# An antibody Fv against the basic strands of ribosomal protein uS17

The target is uS17, a protein of the small ribosomal subunit, from Pelobacter propionicus. The binder is an antibody Fv, and residues are numbered sequentially along each chain shown, not by an antibody scheme. All structures and outcomes here come from computation, and no affinity has been measured.

Target sequence: MSERGHRRTQNGVVVSDKMDKTVVVKVDRLIKHPVYNKYIKRSAKYKVHDENNVCKIGDRVQIIECRPLSKDKRWNLKQISN

Starting design: VH: QVQLQESGPGLVKPSETLSLTCTVSGGSITNRDFGWGWIRQPPGKGLEWIGSIFYNGRTYYNPSLKSRVTISVDTSKNQFSLKMNSMTAADTAVYYCARITVYGFEDDPEPRGDGFDYWGQGTLVTVSS VL: QSALTQPPSVSGAPGQRVAISCTGSSANIDDGNPVHWYQQLPRTAPKLLIYGENIRPSGVPDRFSGSQSGTSASLVITGLQPEDEADYFCQSIDFESYASVFGTGTKVTVL

Folding the sequences together gives this model.
């Protein structure tokens, strides 16, 4: 799961808060397409553990990689950075 | 110039397994910029994605077909293959292989597909009793 | 799981503008998860027509353009030509399953 000093973090926006202790976070990046050589926006969504149910849709958050908490949940809320 | 060519039987009996192979030329199947997919089209109907396999061996399947589909790669032959068990008449279709561009975060083990930029010409598979 | 929704058919006279809608949900169409478009001429394989929101691969005429807003996308053909008579499919990726999701398809008829 983690090596010393290699827990990954990502920044994103909460897009769903309907689950107990779980939010969905959308992470956006600009990527240079290998064929068309243009910068394009692409996104990924992650299920993120929110132990205290503090996140709301629209919050800017930092998430940190963790040991899987469930089949689909490998990220924890690190901070809300609004 | 990448080209894809489907090969395999055009006729399959009900309950038997379909086995198709796609031969890739003009590019390497191990290129991390691309993945490889199977799409089918019943006569007169729309396109249905079956599954895709990516450079790191990761495979995604259409949930409605997942229980009977396997996609694999033979890197020594620059080929990828489809096996579909328990064929029925409803599986009669033109089967296409296609290259999908990979988009994903480089540090993410889950490669993501994007658009299918090169397609094979398709092969009709008929399931008849 | 569910296909993207397209109208079954649209038609126009030569030289006219036609538009094809593609409707999904937040699970499969969003800013950062764009829609791709394919043209399928009769008895041929699909061909990538628009990559992402607005990239035309080499060889695609500039009368084809794409746009996307919210959970919907649109393919526009201006200056409609007889050779544009074909089936058109949209496609995106489901955020949860990473499944490729095709639209239901639209037949364009040139009158």

The starting design sits across strands rich in lysine and arginine. From CDR-H3, VH Tyr103 and VH Phe105 lie against a patch that includes target Val27, Ile31 and Arg42, while VH Asp107 and VH Asp114 pair with target Arg29 and Arg42. CDR-L1 meets target Lys26, Lys41 and Ser43, with VL Phe95 of CDR-L3 nearby. CDR-H1 and the region around CDR-L2 flank the target loop running from Pro34 to Tyr36.

Each trial makes one change to the parent sequence, meaning the best design so far, and is judged against it.

## The heavy-chain loops and CDR-L3

VH Asp108Gly is predicted to be neutral. The aspartate in CDR-H3 makes a hydrogen bond to target Tyr46, and glycine has no lasting contact to replace it. That bond appears dispensable, and the parent sequence stays as it is.

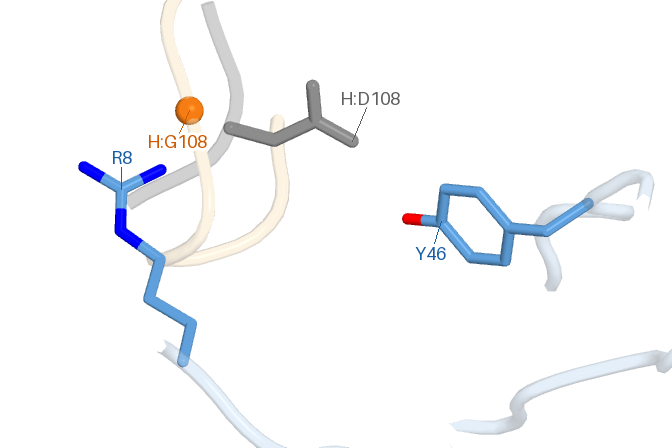
VH Asp108Gly near target Arg8 and Tyr46, with the old side chain in gray, the new in orange and target residues in blue, as in every close-up. Only one of the repeated predictions is pictured each time, with dashes for its possible hydrogen bonds; the text counts only contacts that most of the models share.

Predicted affinity decreases with VH Tyr103Glu. The tyrosine rests against target Ile31 and Arg42, whereas the glutamate variant cannot be placed reliably. A negative charge might seem a natural partner for arginine, but this site probably needs a ring's broad nonpolar surface. Tyrosine stays.

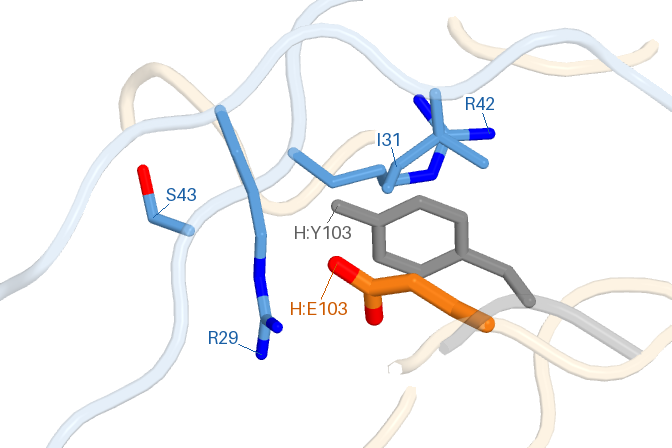
VH Tyr103Glu with target Arg29, Ile31, Arg42 and Ser43.

VL Ile93Thr is predicted to be beneficial and enters the parent sequence. Neither residue at this CDR-L3 position keeps contact with the target. Elsewhere, VH Phe105 reaches target Ile31, and VL Tyr51 and VL Ile55 reach target Ile40, although VL Tyr51 loses its hydrogen bond to target His33. The smaller, polar residue may let the loops settle differently, but the contacts give no direct explanation.

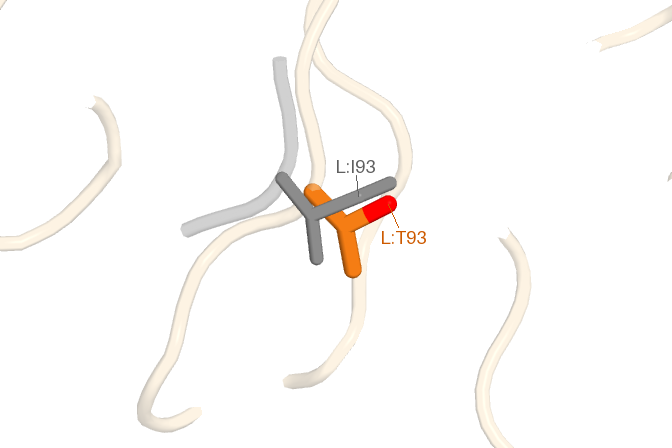
VL Ile93Thr, with no target residue close enough to draw.

With VH Arg112Val, predicted affinity decreases, so the arginine remains. It only grazes target Ser43, Ala44 and Tyr46, and valine makes no stable contact. Neighbors shift too: VH Phe105 leaves target Ser43, VH Asp107 loses packing with target Arg8, and VH Arg58 comes up against target Lys71 and Asp72. The arginine may matter mainly for the shape of CDR-H3.

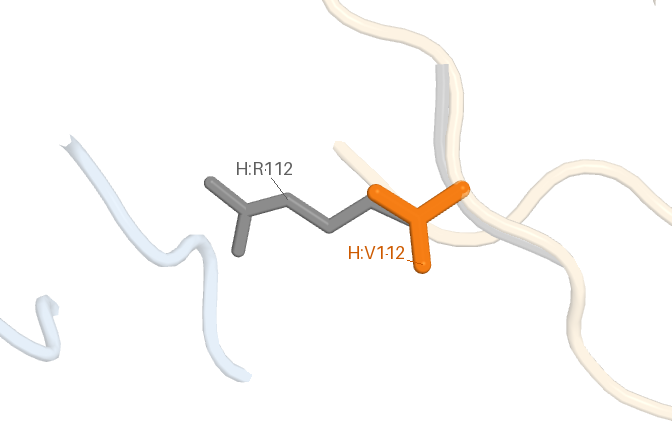
VH Arg112Val, with the old binder laid onto the new pose and no target residue close enough to draw.

In CDR-H1, VH Asp33Asn is predicted to be neutral and is not adopted. Both side chains lie against target Pro34, suggesting that this contact depends on size more than charge. The hydrogen bond from VH Asp108 to target Tyr46 disappears, again at no evident cost.

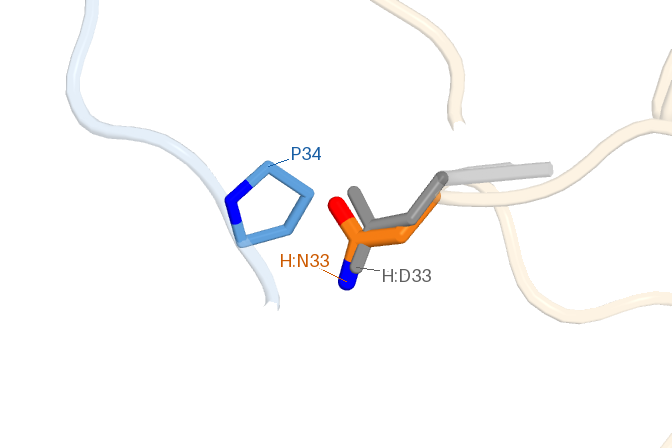
VH Asp33Asn beside target Pro34.

## The charged strand face and its edges

VL Asp30Gly is predicted to be deleterious, and the aspartate is kept. In the parent sequence, this CDR-L1 residue forms salt bridges with target Lys26 and Lys45, and glycine gives them up. VL Asp31 picks up target Lys45 but lets go of target Lys41. One carboxylate apparently cannot serve this cluster of lysines as well as two.

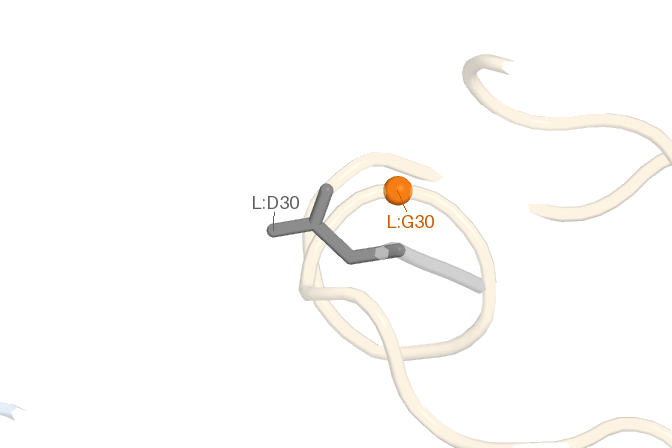
VL Asp30Gly, with the old binder laid onto the new pose and no target residue close enough to draw.

Predicted affinity is essentially unchanged by VH Asp107Leu, leaving the parent sequence as it is. The aspartate has a salt bridge to target Arg29, plus packing and a backbone hydrogen bond with target Arg8. Leucine instead leans against target Arg8 and Gln10. At this edge, nonpolar contact seems a fair trade for the charge pair.

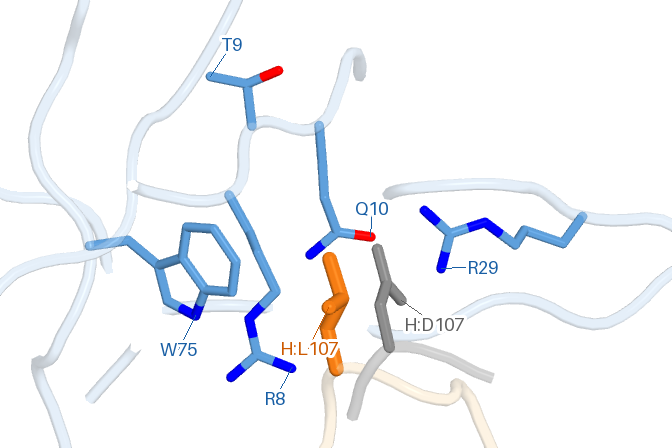
VH Asp107Leu among target Arg8, Thr9, Gln10, Arg29 and Trp75.

VL Glu96Phe increases predicted affinity and is carried forward. The glutamate in CDR-L3 only brushes target Lys47, while phenylalanine covers target Val24, Lys45, Tyr46 and Lys47. VL Asp30 also gains packing with target Lys45. Lysine has a long hydrocarbon stem beneath its charge, and those stems, with the valine, probably make a good seat for a ring.

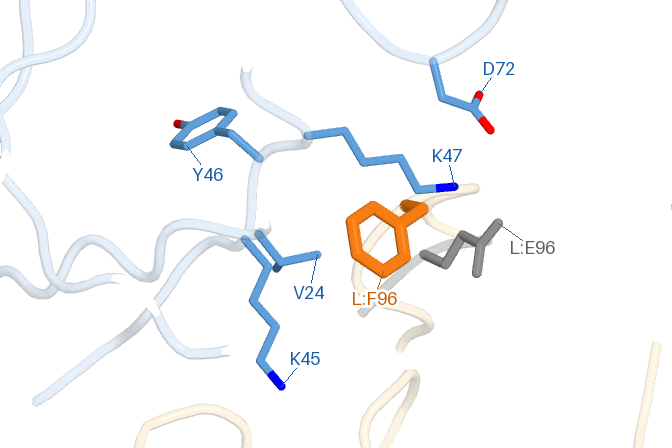
VL Glu96Phe with target Val24, Lys45, Tyr46, Lys47 and Asp72.

## CDR-L1 and the rings around target Ser43

VL Gly32Phe is predicted to be strongly deleterious and is set aside. Glycine makes a backbone-to-backbone hydrogen bond with target Ser43. Phenylalanine keeps it and adds contact with target Asp28, Arg29, Lys41 and Arg42, but VL Ser26 loses its hydrogen bond to target Lys45 and VL Asp30 loses packing there. The side chain probably displaces the loop at a cost the added contacts cannot repay.

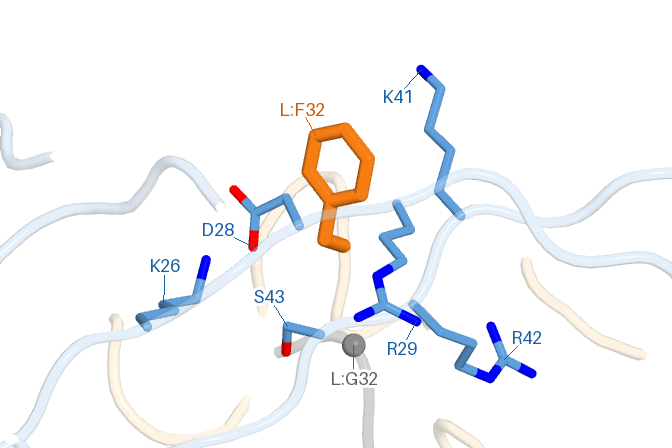
VL Gly32Phe with target Lys26, Asp28, Arg29, Lys41, Arg42 and Ser43.

VH Phe105Trp is predicted to be neutral, so phenylalanine stays. Both rings cover target Val27, Arg29, Ile31 and Ala44. Tryptophan extends to target Arg42 and Ser43 and adds hydrogen bonds to target Gln10 and Tyr46. The site evidently has room, but new hydrogen bonds may gain little when they replace bonds to water.

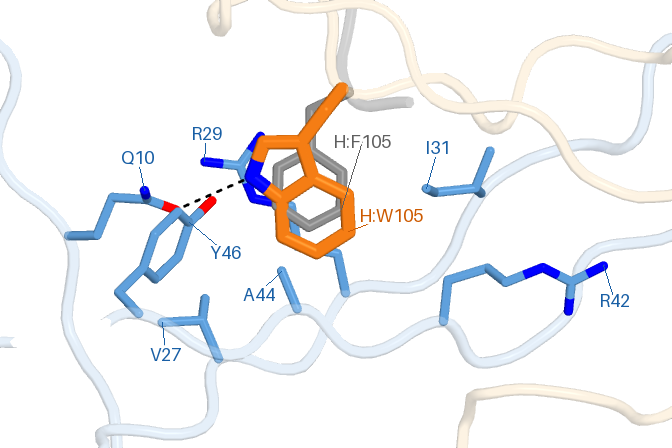
VH Phe105Trp with target Gln10, Val27, Arg29, Ile31, Arg42, Ala44 and Tyr46.

For VL Phe95Glu, predicted affinity decreases, and the ring is retained. Phenylalanine spans target Ser43, Ala44 and Lys45, whereas glutamate meets only the lysine, forming a salt bridge. VH Phe105 also slips off target Ile31. Covering this stretch of strand seems to be worth more than pairing with its charge.

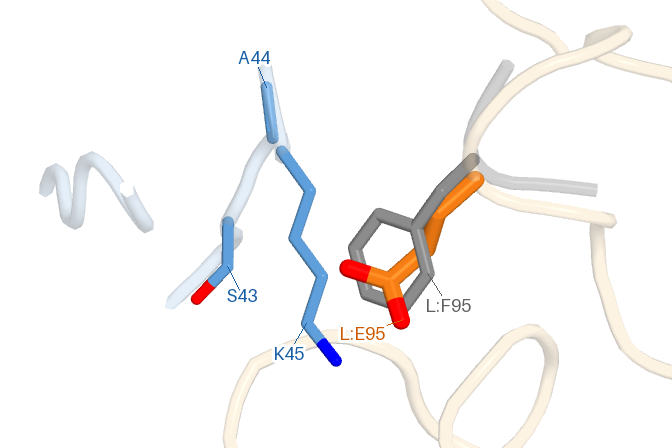
VL Phe95Glu beside target Ser43, Ala44 and Lys45.

VL Asp31Ile brings a large decrease in predicted affinity and is dropped. The aspartate forms a salt bridge with target Lys41 and backbone hydrogen bonds with target Lys26 and Ser43. Isoleucine loses these and lies against target Val15 and Lys26, while VL Asp30 loses its salt bridge to that lysine. The aspartate likely anchors the polar network of CDR-L1.

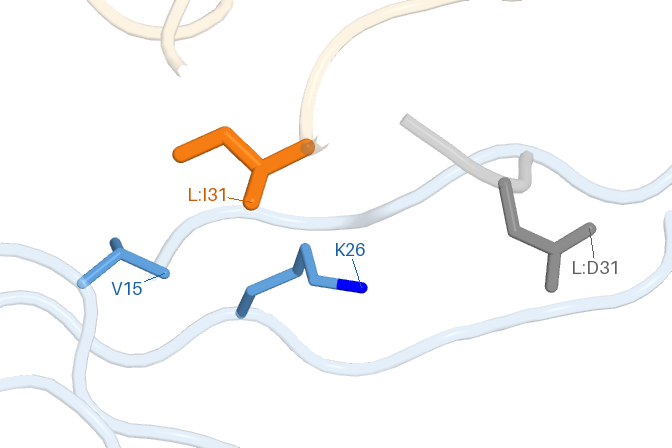
VL Asp31Ile near target Val15 and Lys26, with the old binder laid onto the new pose.

VL Gly32Asp is predicted to be strongly deleterious, so glycine remains. The aspartate gains a salt bridge to target Lys26 but sits near the like-charged target Asp28, and the backbone bond to target Ser43 is gone. VL Asp31 also loses its bonds to target Lys26 and Lys41. As with phenylalanine, adding a side chain seems to unsettle the loop.

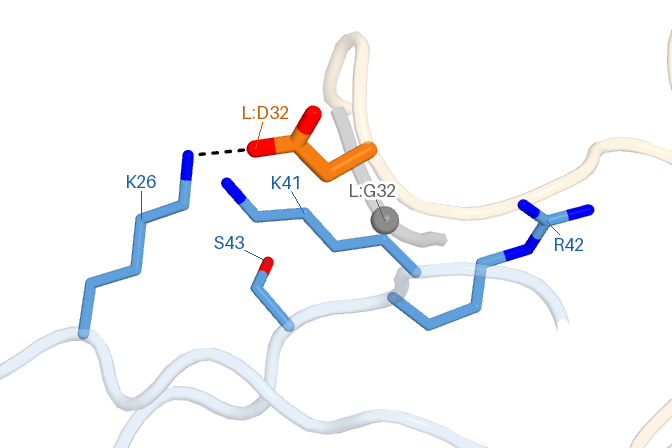
VL Gly32Asp with target Lys26, Lys41, Arg42 and Ser43.

## Packing along the strand from target Ile40 to Lys47

Predicted affinity decreases sharply with VL Phe96Asn, which is not kept. The ring's contacts with target Val24, Lys45, Tyr46 and Lys47 vanish, asparagine holds none of its own, and VL Phe95 comes away from target Ala44. Together with the earlier glutamate, this suggests that a polar side chain leaves a useful nonpolar patch uncovered.

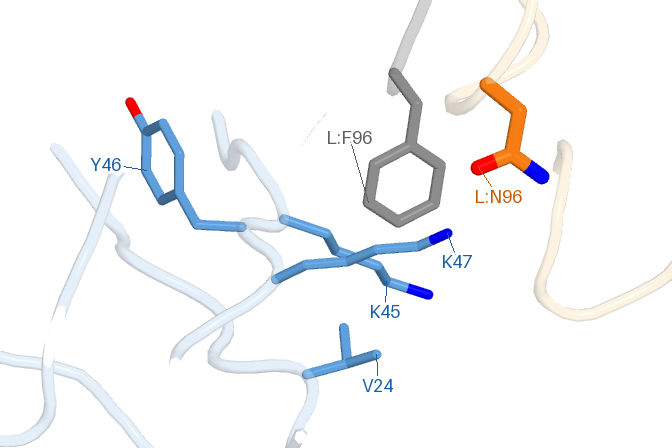
VL Phe96Asn with target Val24, Lys45, Tyr46 and Lys47.

VL Gly32Pro is predicted to be highly deleterious and leaves the parent sequence unchanged. Proline touches target Lys41 and Arg42, but the backbone bond to target Ser43 is lost, as are the bonds from VL Asp31 to target Lys41 and Ser43. Proline lacks an amide hydrogen and restricts the backbone, which may compound the difficulty of fitting any side chain here.

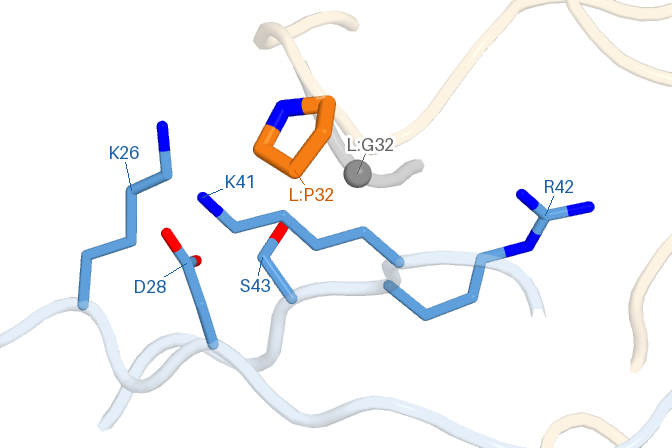
VL Gly32Pro with target Lys26, Asp28, Lys41, Arg42 and Ser43.

VH Tyr103Phe is predicted to be beneficial and joins the parent sequence. By this stage the tyrosine lies against target Arg42 and hydrogen-bonds to the backbone of target Ser43. Phenylalanine instead nestles among target Ile31, His33, Pro34, Ile40 and Arg42, with a backbone hydrogen bond to the arginine. VH Asp114 loses its salt bridge to that arginine, and VH Arg112 moves against it despite their like charges. Losing the hydroxyl probably frees the ring to enter a largely nonpolar pocket, consistent with the poor result for glutamate.

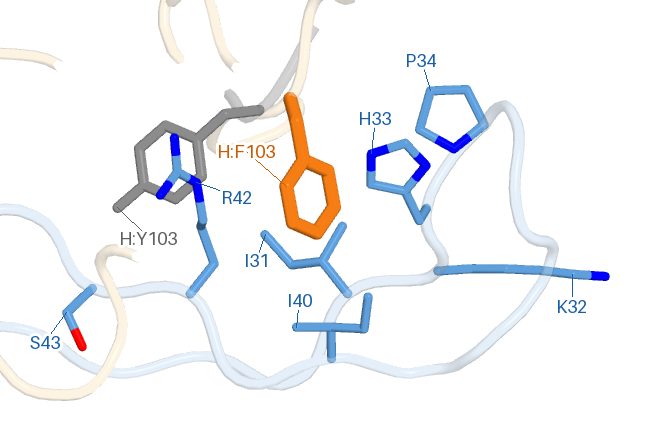
VH Tyr103Phe with target Ile31, Lys32, His33, Pro34, Ile40, Arg42 and Ser43.

With VL Gly32Ile, predicted affinity decreases steeply, and glycine is kept. Isoleucine contacts target Lys26, Lys41 and Ser43 but gives up the backbone bond. Far away, VH Asp33 and VH Phe34 leave target Pro34 and Val35, suggesting that the whole Fv shifts. Aromatic, acidic, cyclic and branched replacements all fare badly, so the site probably requires glycine's small size or backbone freedom.

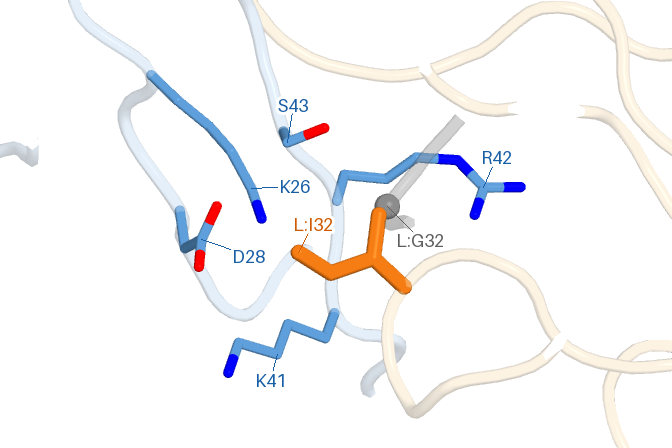
VL Gly32Ile with target Lys26, Asp28, Lys41, Arg42 and Ser43.

## The complete interface

The best design overall carries VH Tyr103Phe and VL Ile93Thr/Glu96Phe. Its predicted affinity is far higher than that of the starting design, and its interface is modelled with confidence.

Final design: VH: QVQLQESGPGLVKPSETLSLTCTVSGGSITNRDFGWGWIRQPPGKGLEWIGSIFYNGRTYYNPSLKSRVTISVDTSKNQFSLKMNSMTAADTAVYYCARITVFGFEDDPEPRGDGFDYWGQGTLVTVSS VL: QSALTQPPSVSGAPGQRVAISCTGSSANIDDGNPVHWYQQLPRTAPKLLIYGENIRPSGVPDRFSGSQSGTSASLVITGLQPEDEADYFCQSTDFFSYASVFGTGTKVTVL

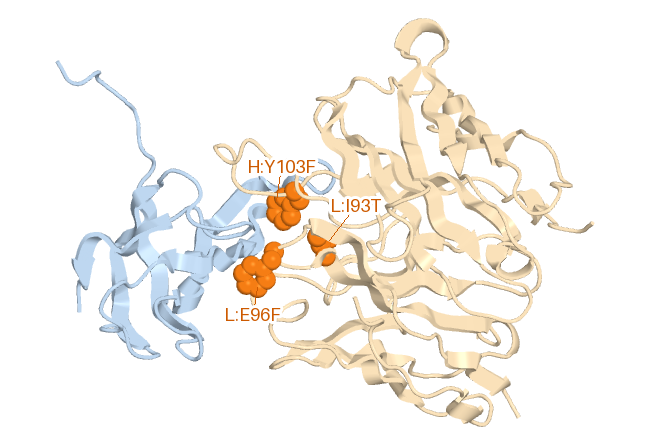
The whole final complex, with the target in pale blue, the binder in pale orange and side chains that differ from the start as orange spheres.

## What uS17 wants from a binder

The predictions favor aromatic rings over the nonpolar parts of this basic surface. Phenylalanine suits VH 103, beside target Ile31 and Ile40; VL 95, along target Ser43 to Lys45; and VL 96, over target Val24 and the lysine stems. VH 105 takes phenylalanine or tryptophan about equally well.

In CDR-L1, they favor aspartates at VL 30 and VL 31, facing target Lys26, Lys41 and Lys45, followed by glycine at VL 32 to pair with the backbone of target Ser43. Threonine at VL 93 and arginine at VH 112 are also preferred, probably for indirect reasons. VH 33, VH 107 and VH 108 each tolerate the one replacement tried.

The predictions argue against adding a side chain at VL 32, removing the CDR-L1 aspartates, or trading interface rings for acidic or small polar residues, even where a positive charge on the target lies within reach.